Biochemist: The target is a hemerythrin-like domain-containing protein from Candidatus Woesearchaeota.

Target sequence: MKQTNEYTISQLMVDDHKHIMEHFTTFFMLVNKDKNESLRVLNNLQWELERHLLIEEKEVFLTYPVQSSNDQKMVDRLFADHHEILEKIDSLQKEIKRDEVVDCTSLKALWLRHESFERDVFYPAMDIVVSDVKKKEIYQKVNTLIEER

Starting minibinder: NELAEEYYELRFELFDLMLSIRAGGDPEANRKELDRIVEKFLKFVKKYRPELYEKYKEKLKELPSLDDLYWAVRRFLRRVFYKERREQ

A model of the two together, with the target as the first chain:
Amino acid sequence: MKQTNEYTISQLMVDDHKHIMEHFTTFFMLVNKDKNESLRVLNNLQWELERHLLIEEKEVFLTYPVQSSNDQKMVDRLFADHHEILEKIDSLQKEIKRDEVVDCTSLKALWLRHESFERDVFYPAMDIVVSDVKKKEIYQKVNTLIEER
Amino acid sequence: NELAEEYYELRFELFDLMLSIRAGGDPEANRKELDRIVEKFLKFVKKYRPELYEKYKEKLKELPSLDDLYWAVRRFLRRVFYKERREQ
């Protein structure tokens, strides 16, 4: 076990997932029960989520050293997941605004599958294949983008 | 690559505009900034997916509020990027 307790890029991203999950949980409790509050929470969720996804795509996904077709498939799927999540959120906003009863099952399943894949597969792979120096560089870029926002 | 660089430049400009809006920034300045970003978005579409240019130009003209325009541009930009990325 390393003797340092330094806060890493992987830990930052996982902690951000926990924050995002709190927004999802609040939204799922409100949807189909309180139109105005569910739209307000969904809008905040979308802002927090897009900040996370945008920074992650730019500073983590694009910098991952793809060395195999399996690496490329992994990264392509991560980008595709981000697109699908945001498309589902856009659809829910329209449905709620139209006073339609919405089903969030597919969005919840997609987010949980994506989040757990990043936590259990992608971030550990990054921690192995990306040097500590490069990871600290990524952390600094990500943290700067977060603090400026 | 050039596609990604141009996309993320626009996305961060949009994100920074939302920070100004949420902080209660000057509405006239926020609208001018959004109009500037819309023009950059339309140039991005013309460059990478020109068959979609007139469609998006017309759709954006139909939007009545700064909020609706902002979310639409953000959504359309993402769709153009992911469509072009998949096909490259």
């Amino acid at each position: 076990m390393k003797q340092t307790n330094e806060y890493t890029i992987s830990q930052l991203m996982v902690d951000d997932h926990k924050h995002i999950m709190e927004h999802f949980t609040t939204f799922f409790m409100l949807v189909n029960k309180d139109k105005n509050e569910s739209l307000r929470v969904l809008n905040n969720l979308q802002w927090e989520l897009e900040r996370h996804l945008l920074i992650e795509e730019k500073e983590v996904f694009l910098t991952y050293p793809v060395q195999s077709s399996n690496d490329q498939k992994m990264v392509d799927r991560l980008f595709a997941d981000h697109h699908e999540i945001l498309e589902k959120i856009d659809s829910l906003q329209k449905e709620i605004k139209r006073d339609e009863v919405v089903d969030c099952t597919s969005l919840k399943a997609l987010w949980l599958r994506h989040e757990s894949f990043e936590r259990d597969v992608f971030y550990p792979a990054m921690d192995i294949v990306v040097s500590d120096v490069k990871k600290k560089e990524i952390y600094q870029k990500v943290n700067t983008l977060i603090e400026e926002r | 690559n050039e596609l990604a660089e141009e996309y993320y430049e626009l996305r961060f400009e949009l994100f920074d505009l939302m920070l100004s809006i949420r902080a209660g920034g000057d509405p006239e300045a926020n609208r001018k900034e959004l109009d500037r970003i819309v023009e950059k978005f339309l140039k991005f579409v013309k460059k990478y997916r020109p068959e979609l240019y007139e469609k998006y130009k017309e759709k954006l003209k139909e939007l009545p509020s700064l909020d609706d325009l902002y979310w639409a541009v953000r959504r359309f930009l993402r769709r153009v990027f992911y469509k072009e990325r998949r096909e490259q």

Structural biologist: Every structure here, like every verdict on whether binding rises, falls or holds, is computed rather than measured.

Biochemist: With the starting binder as the reference, what does R74Y in helix 4 do?

Structural biologist: It is predicted to weaken binding. The arginine forms a salt bridge with target E50. Tyrosine still lies against that glutamate but has no positive charge to pair with it, which probably explains the loss. The binder keeps R74.

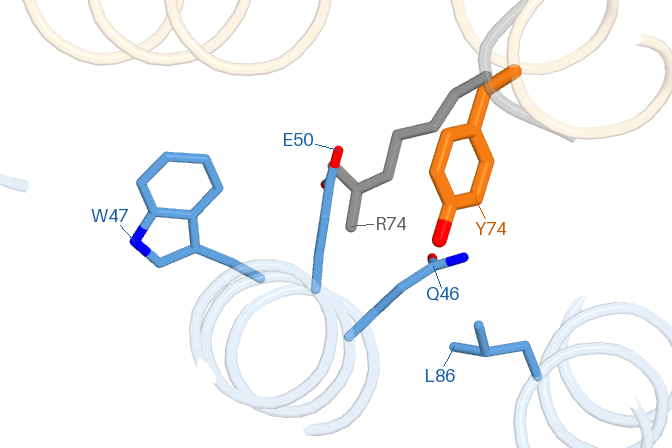
R74Y with target Q46, W47, E50 and L86, showing the old side chain in gray, the new one in orange and target residues in blue. Throughout, dashed lines are the polar contacts of just the one model drawn; the text counts only contacts that most of the models share.

Biochemist: What about Y8Q, in helix 1?

Structural biologist: That is predicted to destabilize the complex greatly, so Y8 stays. The tyrosine rests against target L54, E57, K58 and L62 and hydrogen-bonds to E57. Glutamine contacts target F79 instead, the binder shifts, and its Y82 also loses a hydrogen bond to E57. Y8 appears to help set the binder's position.

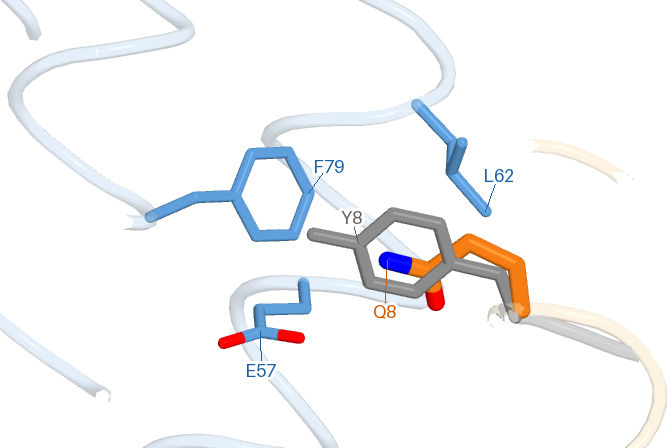
Y8Q with target E57, L62 and F79, the old binder superimposed on the new pose.

Biochemist: How does R75Q in helix 4 fare?

Structural biologist: It is predicted to strengthen binding, and this candidate becomes the reference. The arginine touches target D90 but also sits near the positive charge of target K94. Neutral glutamine hydrogen-bonds to D90, plausibly relieving the repulsion while keeping a polar partner for the aspartate.

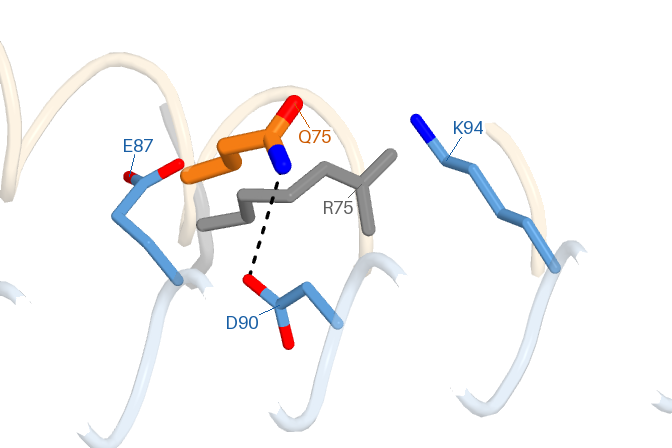
R75Q beside target E87, D90 and K94.

Biochemist: And Y8F?

Structural biologist: The mutation is predicted to weaken binding sharply and is dropped. Phenylalanine touches the same target residues as tyrosine, but lacks the hydroxyl that bonds to target E57. Binder F12 also loses target I55 and R149, and binder R22 its hydrogen bond to target N44. An aromatic ring alone seems insufficient here.

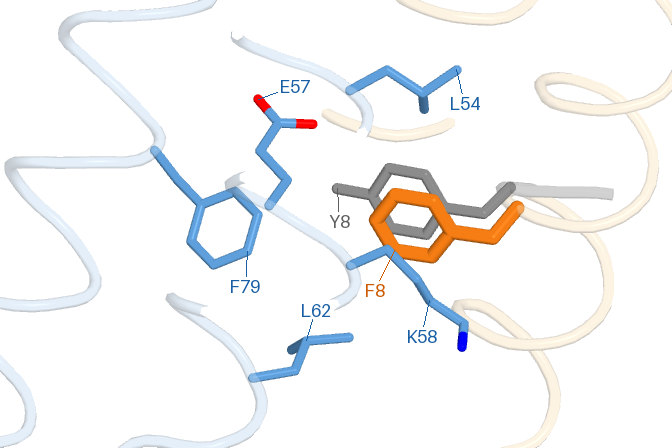
Y8F among target L54, E57, K58, L62 and F79.

Biochemist: What happens with W71F in helix 4?

Structural biologist: Predicted binding is essentially unchanged, so the reference keeps W71. Tryptophan contacts target Q46, D90 and Q93, whereas the smaller phenylalanine meets D90 and K94. Binder R74 gains a hydrogen bond to Q46, and binder R79 a contact with target E87. These exchanges may roughly cancel.

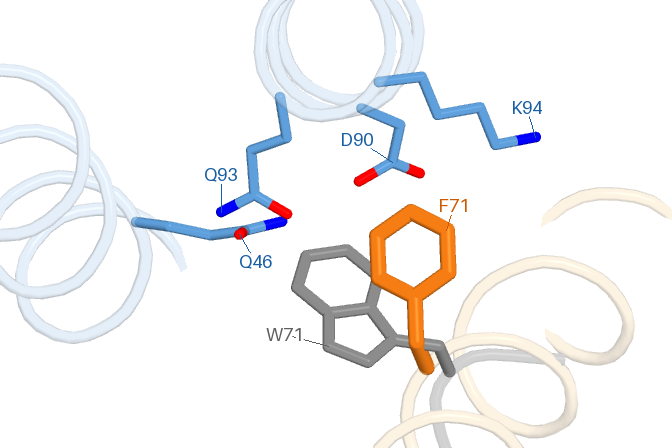
W71F near target Q46, D90, Q93 and K94.

Biochemist: What does R11Q do in helix 1?

Structural biologist: It is predicted to destabilize the complex substantially, and R11 stays. Glutamine preserves the contact with target L54 but gives up the salt bridge to target E50. Binder F12, F15 and D16 also lose hold of target R149. Binder R78 picks up a bridge to E50, apparently without making up the difference.

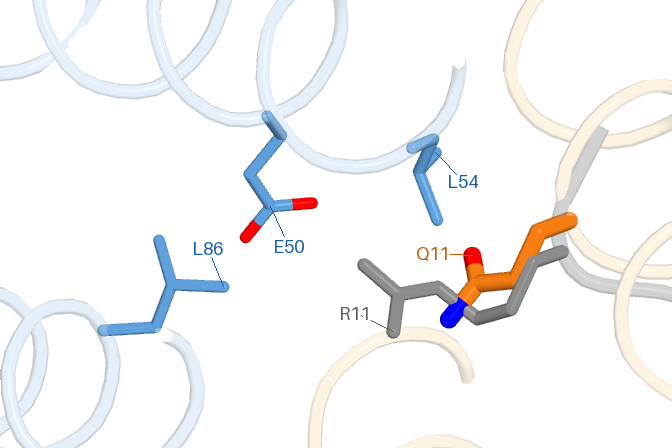
R11Q with target E50, L54 and L86.

Biochemist: How about Y8W/Y70A/Q75Y together?

Structural biologist: This candidate is predicted to weaken binding greatly and is set aside. W8 lacks the tyrosine's hydrogen bond to target E57 and its contact with target K58. Y75 touches target D90 without glutamine's hydrogen bond, while binder position 70 makes no lasting contact either way. Either lost bond could matter, but their effects cannot be separated.

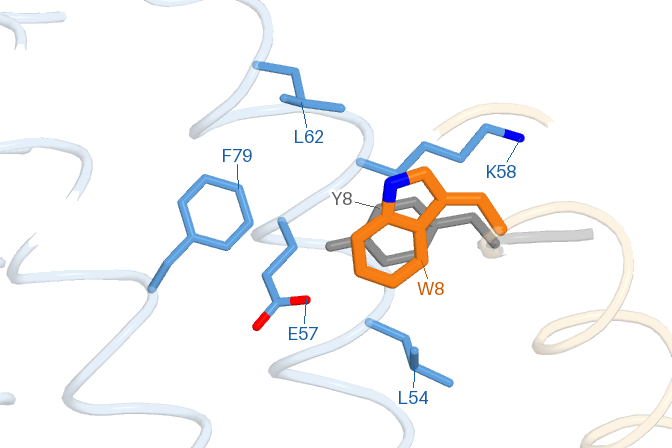
Y8W with target L54, E57, K58, L62 and F79.

Biochemist: And A4F/L19G/V80A?

Structural biologist: The combination is predicted to stabilize the complex and becomes the reference. In helix 1, F4 settles against the hydrophobic target L62, which alanine only grazed. G19 gives up leucine's contact with target R149 and just brushes target W47. Position 80, in helix 4, has no persistent target contact before or after. Binder R11 gains a salt bridge to target E57, and binder F12 and F15 reach target L145 and E50 respectively, though binder R74 fits less closely against E50. No single mutation can take the credit.

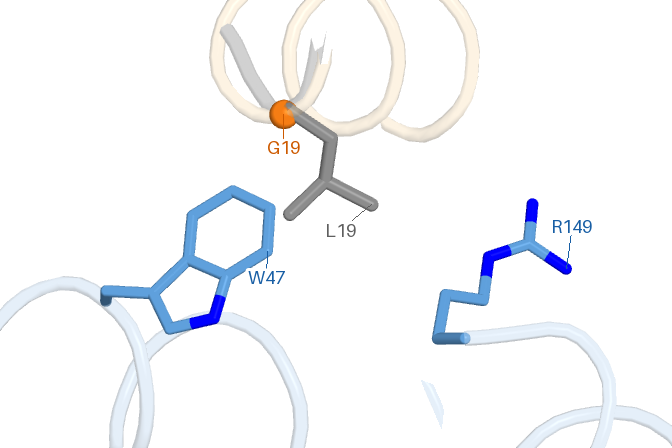
L19G beside target W47 and R149.

Biochemist: What comes of Y8Q/R11T/R85A?

Structural biologist: It is predicted to destabilize the complex severely, so the reference stands. The mutations remove Y8's ring and hydroxyl, the charge with which R11 bridges target E50 and E57, and the charge pairing helix 4's R85 with target D76. The binder cannot be placed reliably, so its new contacts are unknown.

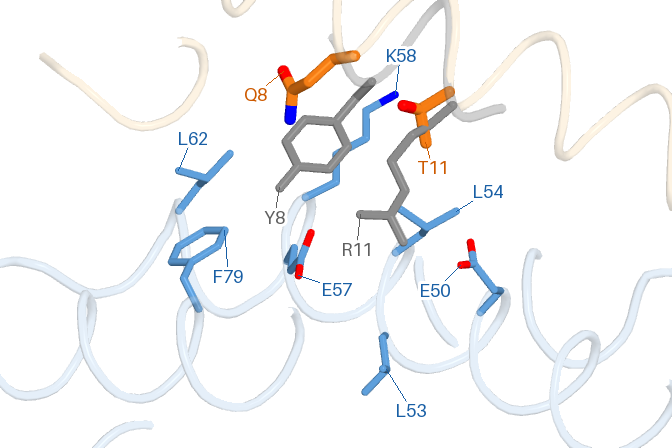
Y8Q/R11T with target residues including E50, L54, E57 and K58.

Biochemist: How does M18I/R22H/R85W compare?

Structural biologist: These mutations are predicted to weaken binding considerably, and none is kept. In helix 1, M18 and R22 lie against target W47, and R22 hydrogen-bonds to target N43 and N44. Their replacements hardly reach W47, and those bonds disappear. W85 contacts target D76 and F79 but loses the salt bridge to D76. Uncovering W47 may contribute, though that effect is not isolated.

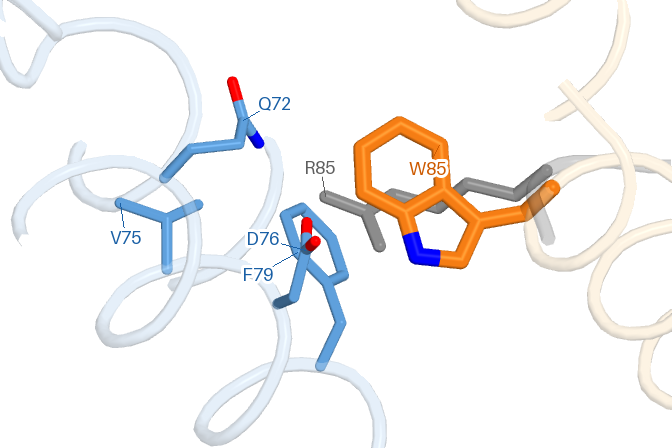
R85W near target Q72, V75, D76 and F79.

Biochemist: What about Y8W/Q75E/R78T?

Structural biologist: That set is predicted to destabilize the complex markedly and is discarded. W8 keeps the tyrosine's neighbors but loses the hydrogen bond to target E57. In helix 4, T78 forfeits arginine's salt bridges to target E87 and D90 and its contact with target L86. Q75 only skims the target in this reference, and E75 finds no regular partner. The binder shifts, perhaps partly because a more negative helix suits this acidic patch poorly.

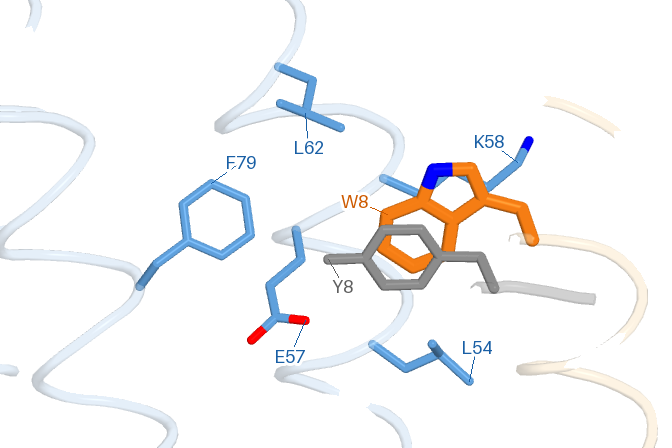
Y8W among target L54, E57, K58, L62 and F79.

Biochemist: And F12Q/M18Y/G19V, all in helix 1?

Structural biologist: They are predicted to weaken binding drastically, leaving the reference in place. F12 normally nestles among target L54, I55, K58, L145 and R149, and polar glutamine is probably a poor substitute. Binder positions 18 and 19 also gain bulk beside target W47. No dependable arrangement emerges for this complex, so both explanations are tentative.

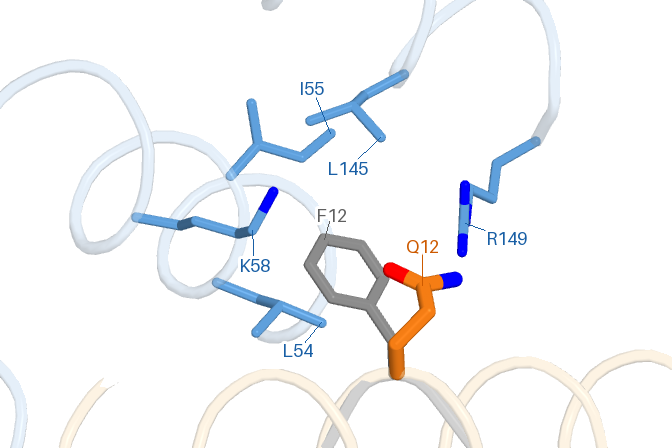
F12Q overlaid on the earlier design's pose, with target L54, I55, K58, L145 and R149.

Biochemist: What does R85Y do?

Structural biologist: It is predicted to strengthen binding, giving a new reference. Arginine forms a salt bridge with target D76 and touches target F79. Tyrosine lies against both and hydrogen-bonds to D76, so a ring with a polar tip seems to suit this mixed surface. Tryptophan lacked that bond, but its accompanying mutations prevent a clean comparison.

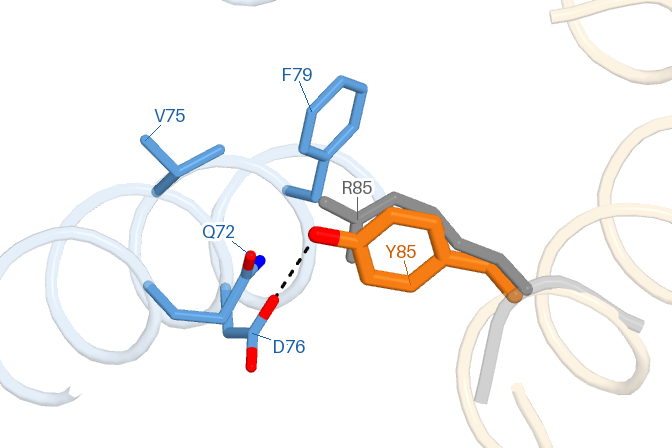
R85Y near target Q72, V75, D76 and F79.

Biochemist: How does F4L/F12E/D16E fare?

Structural biologist: This candidate is predicted to destabilize the complex strongly and is not kept. L4 loses target L62, and E16 loses the aspartate's salt bridge to target R149. E12 gains a bridge to target K58 but abandons phenylalanine's other neighbors. The new charge pair apparently cannot repay the combined losses along helix 1.

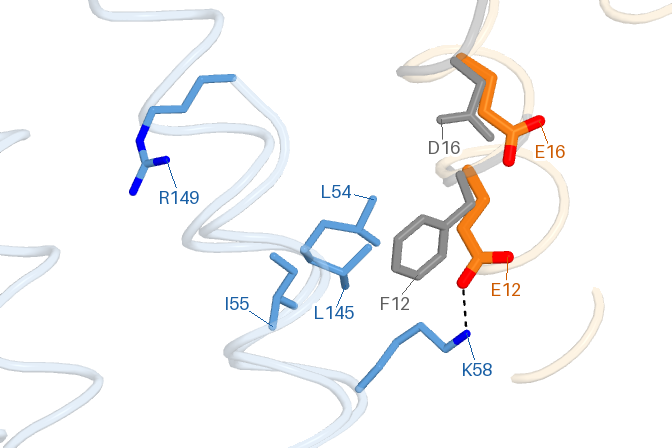
F12E/D16E with target L54, I55, K58, L145 and R149.

Biochemist: What happens with Y8H/R11L/D16R?

Structural biologist: It is predicted to weaken binding by a wide margin, so the reference holds. H8 retains the hydrogen bond to target E57 but loses target L62. L11 still touches target L54 but cannot bridge to target E50 and E57. R16 reverses the charge that paired with target R149, and binder F12 and F15 lose R149 too. Preserving the bond at position 8 is not enough in this combination.

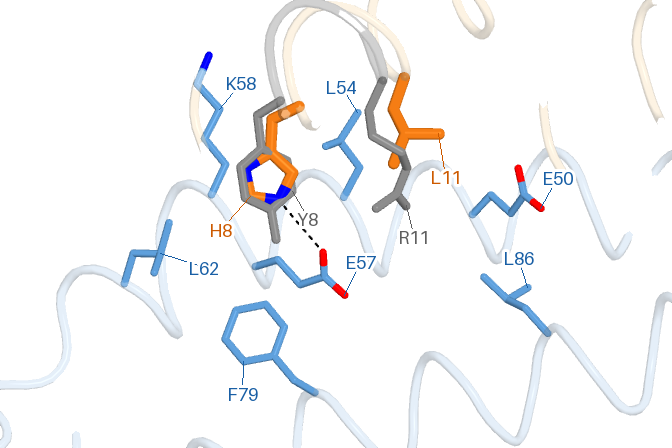
Y8H/R11L with target residues including E50, L54, E57, K58 and L62.

Biochemist: And R11V/W71F/Y82F?

Structural biologist: Together they are predicted to destabilize the complex, and they are dropped. V11 keeps target L54 but loses the salt bridges to target E50 and E57. In helix 4, F71 retains target Q46 and adds N43, while F82 meets target A80 and H83 just as tyrosine does. Binder F4 and F12 also lose contacts. Position 11 is a plausible cause, though it is not changed alone here.

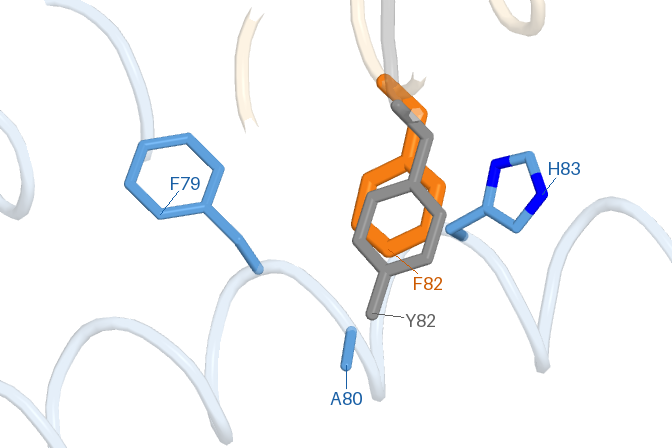
Y82F beside target F79, A80 and H83.

Biochemist: Which design is best overall?

Structural biologist: The one carrying A4F/L19G/R75Q/V80A/R85Y. These mutations together are predicted to strengthen binding greatly over the start, and the interface is modelled with confidence.

Final sequence: NELFEEYYELRFELFDLMGSIRAGGDPEANRKELDRIVEKFLKFVKKYRPELYEKYKEKLKELPSLDDLYWAVRQFLRRAFYKEYREQ

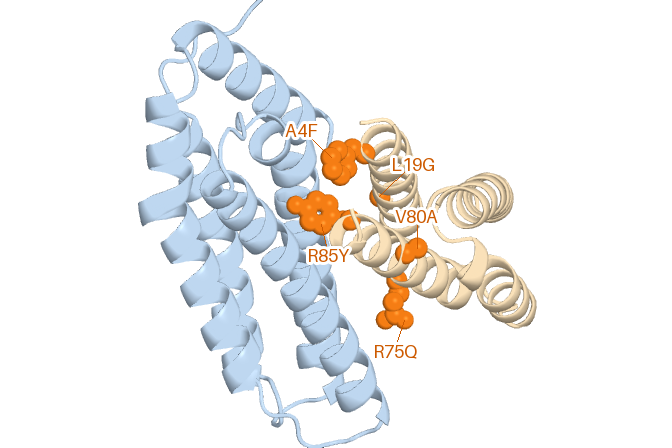
The final complex, with the target pale blue, the binder pale orange and side chains that differ from the start as orange spheres.

Biochemist: So what does this target want from a binder?

Structural biologist: On binder helix 1, the predictions favor aromatic residues supported by charge pairs. Y8 supplies both a ring and a hydrogen bond to target E57, F12 and F15 cover the surface around target L54, and F4 reaches target L62. Binder R11 pairs with target E50 and E57, binder D16 pairs with target R149, and binder M18 and R22 cover target W47.

On helix 4, they favor keeping arginines at 74, 78 and 79, facing the target's acidic E50, E87 and D90. Neutral glutamine suits position 75 near target K94, and tyrosine suits 85 beside target D76 and F79. Binder position 71 accepts tryptophan or phenylalanine, and the ring at 82 meets target A80 and H83.

The clearest things to avoid are replacing binder Y8, removing the charge at 11 or 74, and restoring arginine at 75. The predictions also disfavor polar residues at 12 and giving up the contacts at 16, 18, 22 or 78, although that evidence comes only from combined mutations.